# Mutating a minibinder against a bdelloid LTD domain-containing protein

The target was an LTD domain-containing protein from Bdelloidea, possibly a single domain of it: MFTLFNASDIFLVTTTPTQILSLLHIISDIAFERIDPQGNFIVIENAGSIGKDQDMTNWSIRRKIDSKDYIVYKFPDNFVLQSRSRVYVLSGIGRKSSFVHREALVADNIPTWDTGTNMCTRLLDANGDEKALFNQKYK

The starting design was a 93-residue helical minibinder: MTRAELEQQLRLVLAAIDTLQRYRERPEGTVQMDARKAARYAFLARYVSPSYRQYAEFDAQEAKWYAQKYKQISEQIRALRRMAAELRRQLAQ

Predicted complex (target, then binder):
Amino acid sequence: MFTLFNASDIFLVTTTPTQILSLLHIISDIAFERIDPQGNFIVIENAGSIGKDQDMTNWSIRRKIDSKDYIVYKFPDNFVLQSRSRVYVLSGIGRKSSFVHREALVADNIPTWDTGTNMCTRLLDANGDEKALFNQKYK
Amino acid sequence: MTRAELEQQLRLVLAAIDTLQRYRERPEGTVQMDARKAARYAFLARYVSPSYRQYAEFDAQEAKWYAQKYKQISEQIRALRRMAAELRRQLAQ
């Protein structure tokens, strides 16, 4: 089974500082840990030390797949992602087809996180600043 | 390419290696924890209730995903180390 996770973007574009720096986003406390290749869920991790819980009020996920319209999810008010924890953000099909016994949010208005050839997923904070980036490239 | 440009690229490559080594610690720990949970739920599924089988299957799939992530990060580190070695070789000239 071919995996869509491609944290090796640096192998394709290793000659520019910008592309090496985008790899460094993987280490931020809040990161995309995994994006399900069937579009059922996205997993976000807070790897921060104890006491670095993140209130995600007005944060959003923006996902661009090829030339399709953006998929946008806004986190609920007062959702706090605790340090050293994960959250699954389930699409509509993800809620019905995936058994997840971890903390989960349901994006009822998003039927699927979808898939494609070139996919860019961004996590934006309340000010619109990018806090996480996950690029995927499929053959 | 100038010597200053080569030195800058080497610094970025070394920083990326260090960053990935720290990042790799996260999936390594998760694999161990999820594998232990999967084994515990498999025991419960056999001796307590078959409803625990879904929990065992979920944690086993989680361990598999994080084992693959660990492998992918390790491959990236190896590629970056080759790049650093080449940059060092060019700087030695």
């Amino acid at each position: 089974m071919f995996t869509l996770f491609n944290a090796s973007d640096i192998f394709l574009v290793t000659t520019t500082p910008t592309q090496i720096l985008s790899l460094l986003h993987i280490i931020s406390d809040i990161a995309f840990e995994r994006i399900d290749p069937q579009g059922n869920f996205i997993v976000i991790e807070n790897a921060g030390s104890i006491g670095k819980d993140q209130d995600m009020t007005n944060w959003s996920i923006r996902r661009k797949i090829d030339s399709k319209d953006y998929i946008v999810y806004k986190f609920p008010d007062n959702f706090v992602l605790q340090s050293r924890s994960r959250v699954y953000v389930l699409s509509g099909i993800g809620r019905k087809s995936s058994f997840v016994h971890r903390e989960a949010l349901v994006a009822d208005n998003i039927p699927t996180w979808d898939t494609g050839t070139n996919m860019c997923t961004r996590l934006l904070d309340a000010n619109g600043d990018e806090k996480a980036l996950f690029n995927q490239k499929y053959k | 390419m100038t010597r200053a440009e080569l030195e800058q690229q080497l610094r970025l490559v070394l920083a990326a290696i260090d960053t990935l080594q720290r990042y790799r610690e996260r999936p390594e720990g998760t694999v161990q924890m999820d594998a232990r949970k999967a084994a515990r739920y498999a025991f419960l599924a056999r001796y307590v209730s078959p409803s625990y089988r879904q929990y065992a299957e979920f944690d086993a799939q989680e361990a598999k995903w994080y084992a693959q992530k660990y492998k992918q990060i390790s491959e990236q580190i190896r590629a970056l180390r080759r790049m650093a070695a080449e940059l060092r070789r060019q700087l030695a000239q």

The site on the target spanned a hydrophobic helical patch (Pro17, Ile20, Leu21, Leu24), a loop from Ile27 to Asp29, and strands bearing both acidic residues (Glu33, Glu45) and basic ones (Arg34, Arg84, Arg86). Other target loops contributed Asp9, Phe11 and Phe99.

All structures and binding effects described here came from computation rather than experiment. Each variant was made from, and compared with, the best design so far, called the template. The first template was the starting design, which had no reliable placement on the target.

1. With isoleucine in place of Thr19, tyrosine in place of Asp59 and glutamate in place of Gln72, predicted binding was weaker. Neither design could be placed confidently on the target, so contacts offered no explanation. The mutations were dropped.

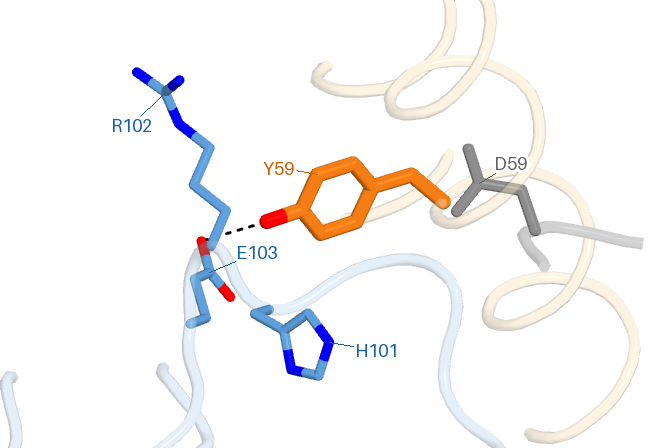
Tyrosine in place of Asp59, with the old side chain gray, the new one orange and target residues His101, Arg102 and Glu103 blue. These views use one predicted model apiece and draw its polar contacts as dashes; a bond that most other predictions lack is treated as absent in the text.

2. Histidine in place of Tyr23 greatly improved predicted binding, and this variant became the template. The binder now had a well-defined pose. From its first helix, His23 hydrogen-bonded to the target's Glu45 and Ser28 backbone while resting against Asp29 and Ala47. A compact ring with two hydrogen-bonding nitrogens probably suited this polar, acidic spot better than the longer tyrosine.

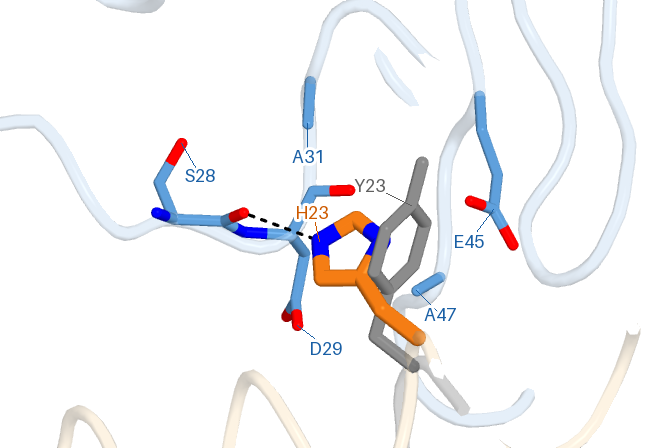
Histidine in place of Tyr23, with the binders superposed, beside target Ser28, Asp29, Glu45 and Ala47.

3. Leucine in place of Ala16 sharply reduced predicted binding and was discarded. On the first helix, alanine had touched target Ile27, and leucine also reached Ile20 and Leu24. However, the salt bridge from binder Glu62 to target Arg86 and the hydrogen bond from binder Gln72 to target Asp9 disappeared. The added bulk may have disturbed a close fit, despite its hydrophobic surroundings.

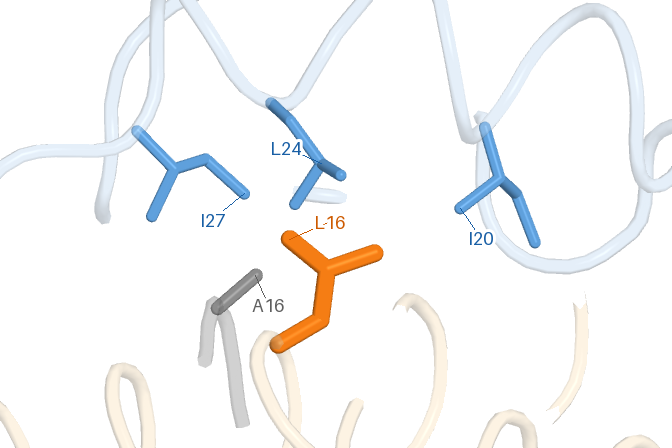
Leucine in place of Ala16, with target Ile20, Leu24 and Ile27.

4. The variant with histidine in place of Gln76 underperformed in silico, so the template stood. This second-helix glutamine had hydrogen-bonded to target Asp9 and leaned on Phe11. Histidine touched both but bonded to the target's Ser8 backbone instead. Binder Ala16 and Leu20 also lost contact with target Ile27, suggesting that accommodating the ring carried a cost elsewhere.

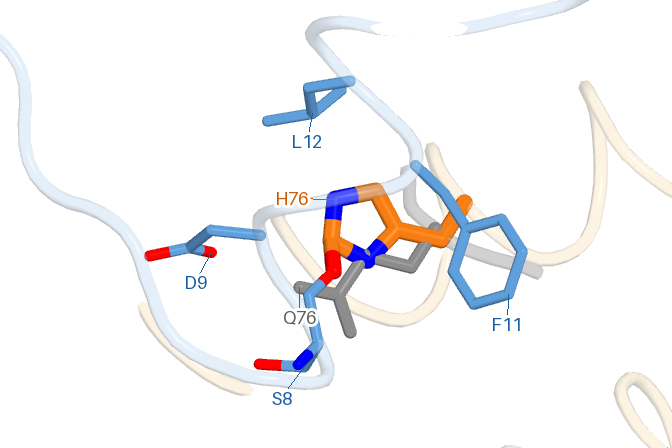
Histidine in place of Gln76, with target Ser8, Asp9 and Phe11.

5. Tyrosine in place of Arg26, glutamate in place of Phe58 and methionine in place of Arg82 together decreased predicted affinity and were not kept. Tyr26 lay against target Glu33 and Arg86 but lacked arginine's salt bridge to target Glu45. Glu58 gave up phenylalanine's packing against target Tyr88 and the stretch from Phe99 to Arg102. Either loss could have mattered, whereas position 82 made no lasting contact in either design.

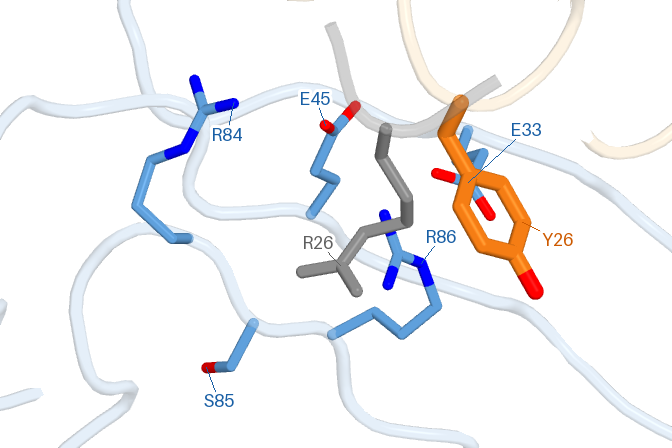
Tyrosine in place of Arg26, with target Glu33, Glu45 and Arg86.

6. Glutamate in place of Gln76 was expected to hurt binding, and glutamine stayed. The pose shifted, and the side chain left target Asp9 and Phe11 for Phe2 and Leu4. Binder Gln72 lost its hydrogen bond to Asp9 as well. Because glutamate has nearly the shape of glutamine, repulsion from the target's aspartate was a plausible cause.

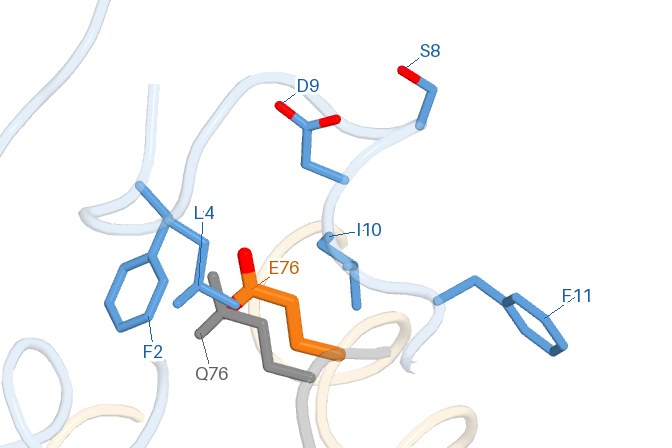
Glutamate in place of Gln76, with target Phe2, Leu4, Asp9 and Phe11.

7. Arginine in place of Lys69 left predicted binding about the same and was not adopted. On the second helix, lysine had hydrogen-bonded to the backbone of target Glu33, whereas arginine simply lay against that residue. That particular bond appeared dispensable.

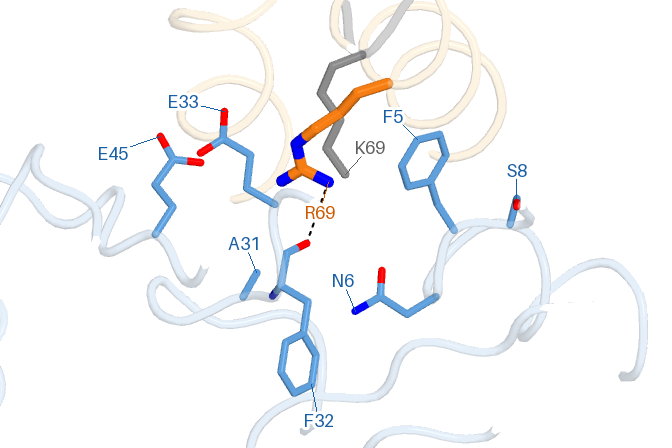
Arginine in place of Lys69, with target Phe32, Glu33 and Glu45.

8. With valine in place of Phe58, arginine in place of Trp65 and tyrosine in place of Gln72, predicted binding was much weaker, and the template was retained. Val58 lost the packing around target Phe99, and Tyr72 lost the hydrogen bond to target Asp9. Where tryptophan had covered target Glu33 and Arg34, Arg65 brought a positive charge close to Arg34. Repulsion probably contributed, although its share could not be separated.

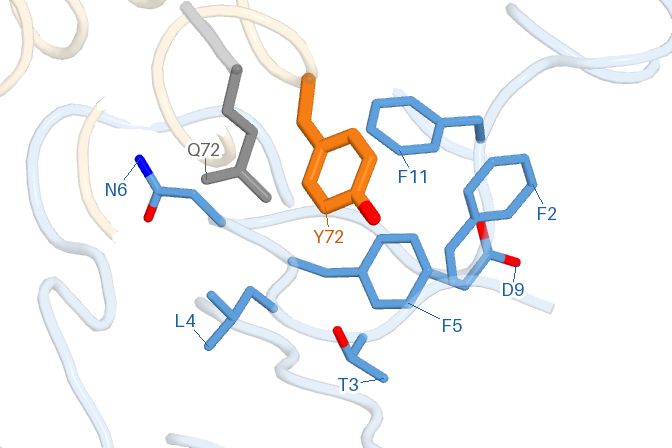
Tyrosine in place of Gln72, with target Phe5, Asp9 and Phe11.

9. Aspartate in place of Glu62, serine in place of Gln72 and leucine in place of Met83 made little difference to predicted affinity and were not carried forward. In a shifted pose, Asp62 kept the salt bridge to target Arg34 but not the links to Arg86 and Tyr88. Ser72 only grazed target Asp9, while Leu83, like methionine, covered target Pro17, Ile20 and Leu21. Preserving the acid and the hydrophobic contact may have sufficed.

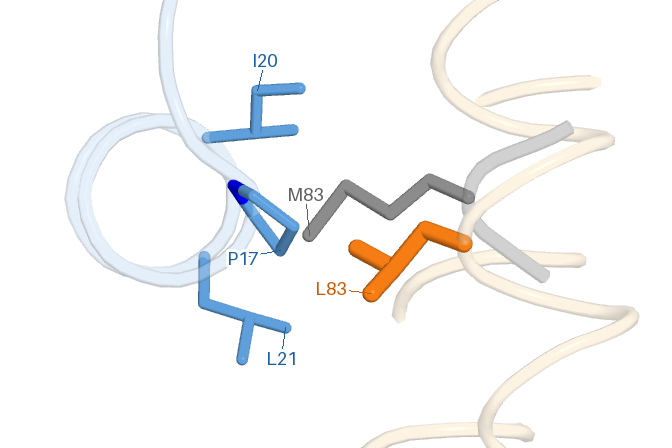
Leucine in place of Met83, with target Pro17, Ile20 and Leu21.

10. A variant carrying glutamine in place of Arg26, methionine in place of Phe58 and tryptophan in place of Glu62 underperformed badly in silico and was discarded. It had no dependable pose to inspect. The mutations removed the salt-bridge partners of target Glu45, Arg34 and Arg86, along with the ring that had met target Phe99, and any of these losses might have contributed.

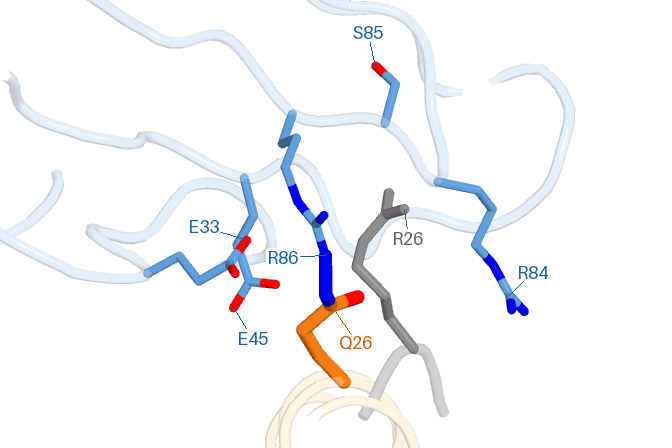
Glutamine in place of Arg26, with target Glu33, Glu45 and Arg86.

11. With valine in place of Met83, predicted binding was essentially unchanged, and the template kept methionine. The smaller, branched side chain still reached from the second helix to target Pro17, Ile20 and Leu21. Like the earlier leucine, it suggested that this patch accepted more than one hydrophobic shape.

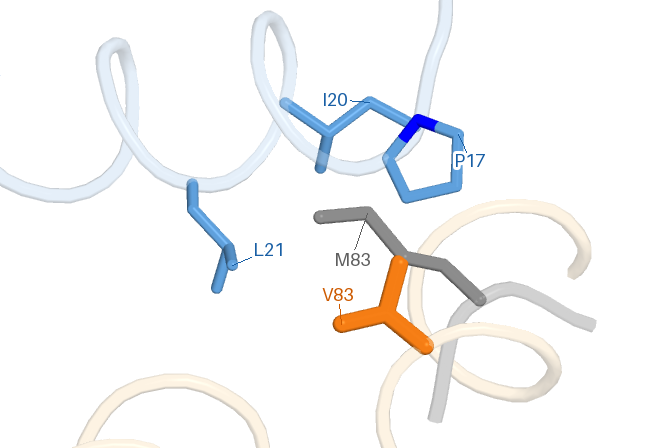
Valine in place of Met83, with target Pro17, Ile20 and Leu21.

12. Methionine in place of Arg26, tyrosine in place of Phe58 and serine in place of Lys69 roughly matched the template in silico and were not adopted. Met26 traded a salt bridge for packing against target Glu45, Ala47, Arg84 and Ser85. Tyr58 retained only target Phe99, and Ser69 made no persistent contact. The methionine packing and a new hydrogen bond from binder Thr30 to target Arg86 may have offset the losses.

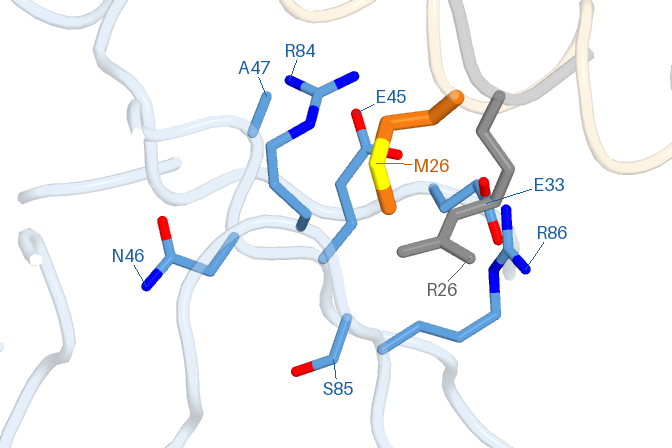
Methionine in place of Arg26, with target Glu45, Ala47, Arg84 and Ser85.

13. Leucine in place of Glu62 caused a large decrease in predicted affinity and was dropped. This second-helix glutamate had formed salt bridges with target Arg34 and Arg86 and a hydrogen bond with Tyr88. Leucine could supply none of these, and the binder's placement became uncertain. Since aspartate had been tolerated in variant 9, the negative charge near Arg34 seemed to be the important feature.

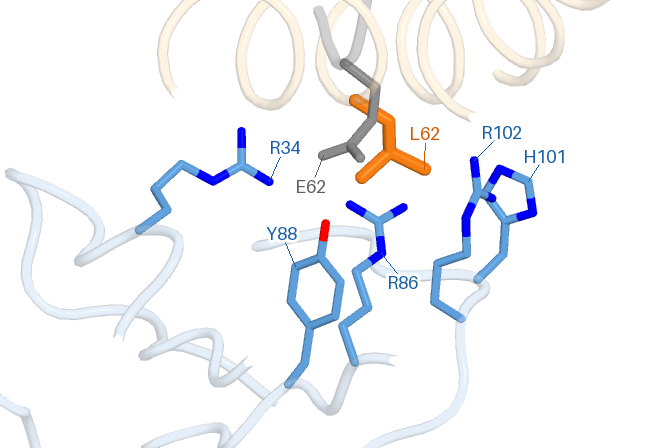
Leucine in place of Glu62, with the binders superposed, beside target Arg34, Arg86 and Tyr88.

14. Histidine in place of Thr19 was expected to hurt binding severely, so threonine remained. From the first helix, it had nestled against target Ile27 and Ser28. The larger ring may have crowded that loop, but the variant gave no trustworthy pose in which to check.

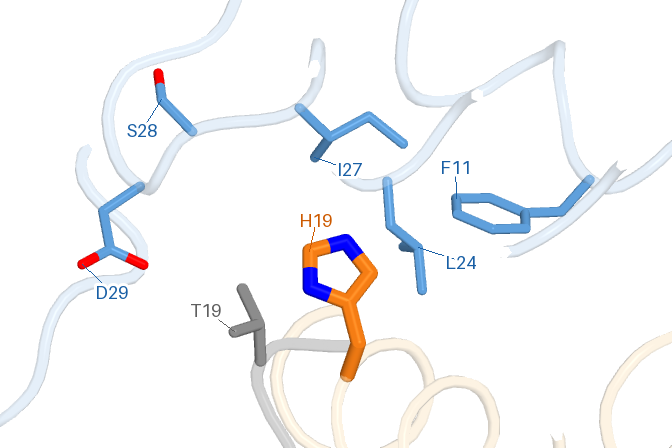
Histidine in place of Thr19, with target Ile27, Ser28 and Asp29.

15. Phenylalanine in place of Tyr66, aspartate in place of Leu80 and arginine in place of Glu86 reduced predicted binding and were set aside. The binder took a different pose. Lacking a hydroxyl, Phe66 still touched target Glu33 but lost the hydrogen bonds to it and to target Arg86. Asp80 lost leucine's glancing contact with target Ile20 and Leu24, and binder position 86 remained without a steady partner. Either the missing hydroxyl or a charge near the hydrophobic patch could have been responsible.

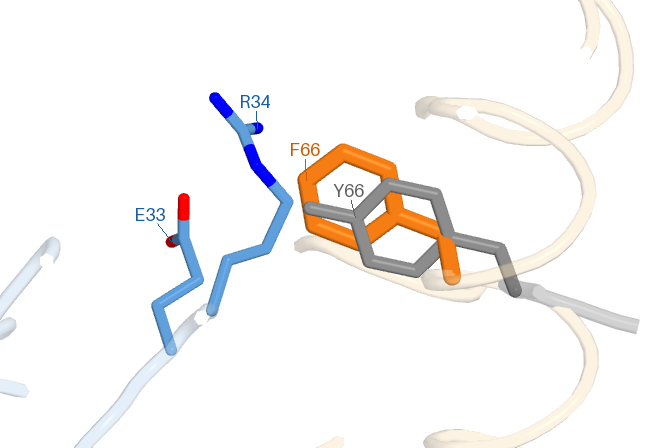
Phenylalanine in place of Tyr66, with the binders superposed, beside target Glu33 and Arg34.

16. The variant with glutamine in place of Leu12, proline in place of Gln54 and tyrosine in place of Phe58 outperformed the template in silico and replaced it. Local contacts did not explain why: position 12 still only brushed target Leu24, Pro54 had less contact with target Phe99, and Tyr58 kept Phe99 alone. The pose shifted, however, and binder Arg22 and Trp65 gained hydrogen bonds to the target backbone at Ala47 and Glu33, respectively. The benefit may have come from this repositioning.

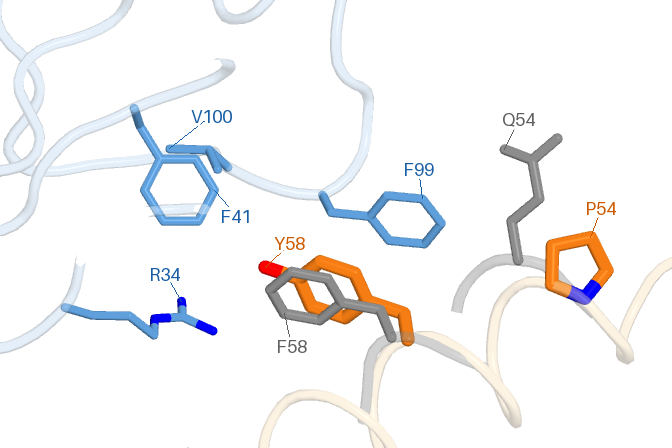
Tyrosine in place of Phe58 and proline in place of Gln54, with the binders superposed, beside target Arg34, Phe41, Phe99 and Val100.

17. With arginine in place of Gln12, phenylalanine in place of Tyr55 and aspartate in place of Trp65, predicted binding was stronger, and all three mutations entered the template. Arg12 settled against target Leu24, which glutamine had only skimmed, and Phe55 preserved the contact with target Phe99. Asp65 gave up tryptophan's contacts with target Glu33, Ile35 and Phe134 but formed a salt bridge with Arg34. Charge pairing would also fit the poor result with Arg65 in variant 8, although neither variant isolated that position.

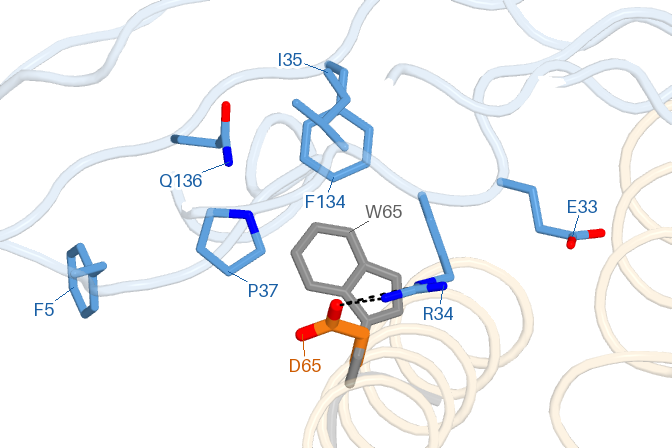
Aspartate in place of Trp65, with target Glu33, Arg34, Ile35 and Phe134.

18. Lysine in place of Val13, tryptophan in place of Gln76 and isoleucine in place of Met83 greatly decreased predicted affinity and were not kept. The pose shifted, and Trp76 met target Phe5 and Leu23 instead of Phe11. Lys13 lost valine's light touch on target Leu21 and Leu24, and Ile83 left the hydrophobic patch. Since leucine and valine had been tolerated at position 83, the bulky tryptophan or the charged lysine seemed the likelier cause.

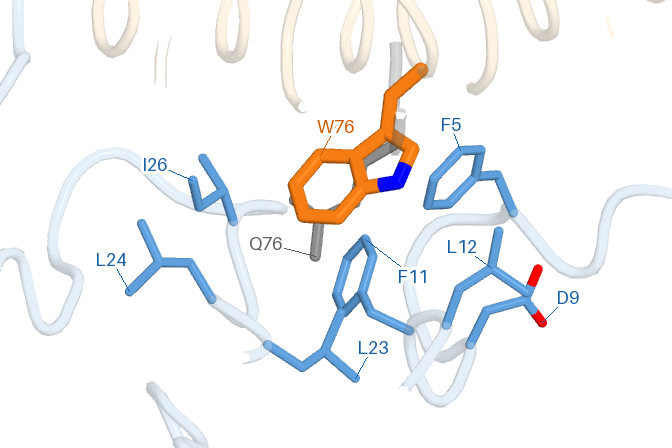
Tryptophan in place of Gln76, with target Phe5, Phe11 and Leu23.

The best design overall was variant 17, whose predicted binding was far stronger than that of the starting design: MTRAELEQQLRRVLAAIDTLQRHRERPEGTVQMDARKAARYAFLARYVSPSYRPFAEYDAQEAKDYAQKYKQISEQIRALRRMAAELRRQLAQ

It carried the new residues Arg12, His23, Pro54, Phe55, Tyr58 and Asp65, and its interface was modelled with confidence.

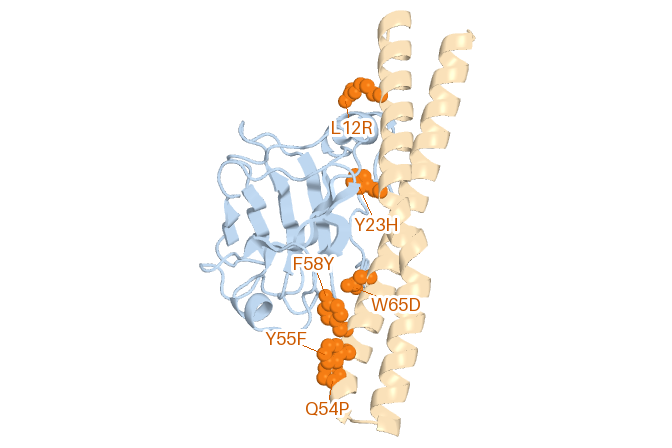
The whole final complex, with the target pale blue, the binder pale orange and side chains that differ from the start as orange spheres.

Against this target, the predictions most clearly favored histidine at binder position 23, bonding to target Glu45 and the Ser28 backbone, and an acid at position 62, paired with target Arg34. Combined mutations gave less direct support for a second acid at 65, tyrosine at 66 to hydrogen-bond with target Glu33 and Arg86, and an aromatic ring at 58 beside target Phe99. The predictions also preferred the binder's small Ala16 and Thr19 against target Ile27, and its neutral Gln76 against target Phe11. There was more latitude elsewhere in the binder: arginine or methionine at 26, lysine, arginine or serine at 69, and methionine, leucine or valine at 83. The changes to avoid, on the computed evidence, were added bulk at 16 or 19, a hydrophobic residue at 62, an acid or ring at 76, and probably a positive charge at 65 facing target Arg34.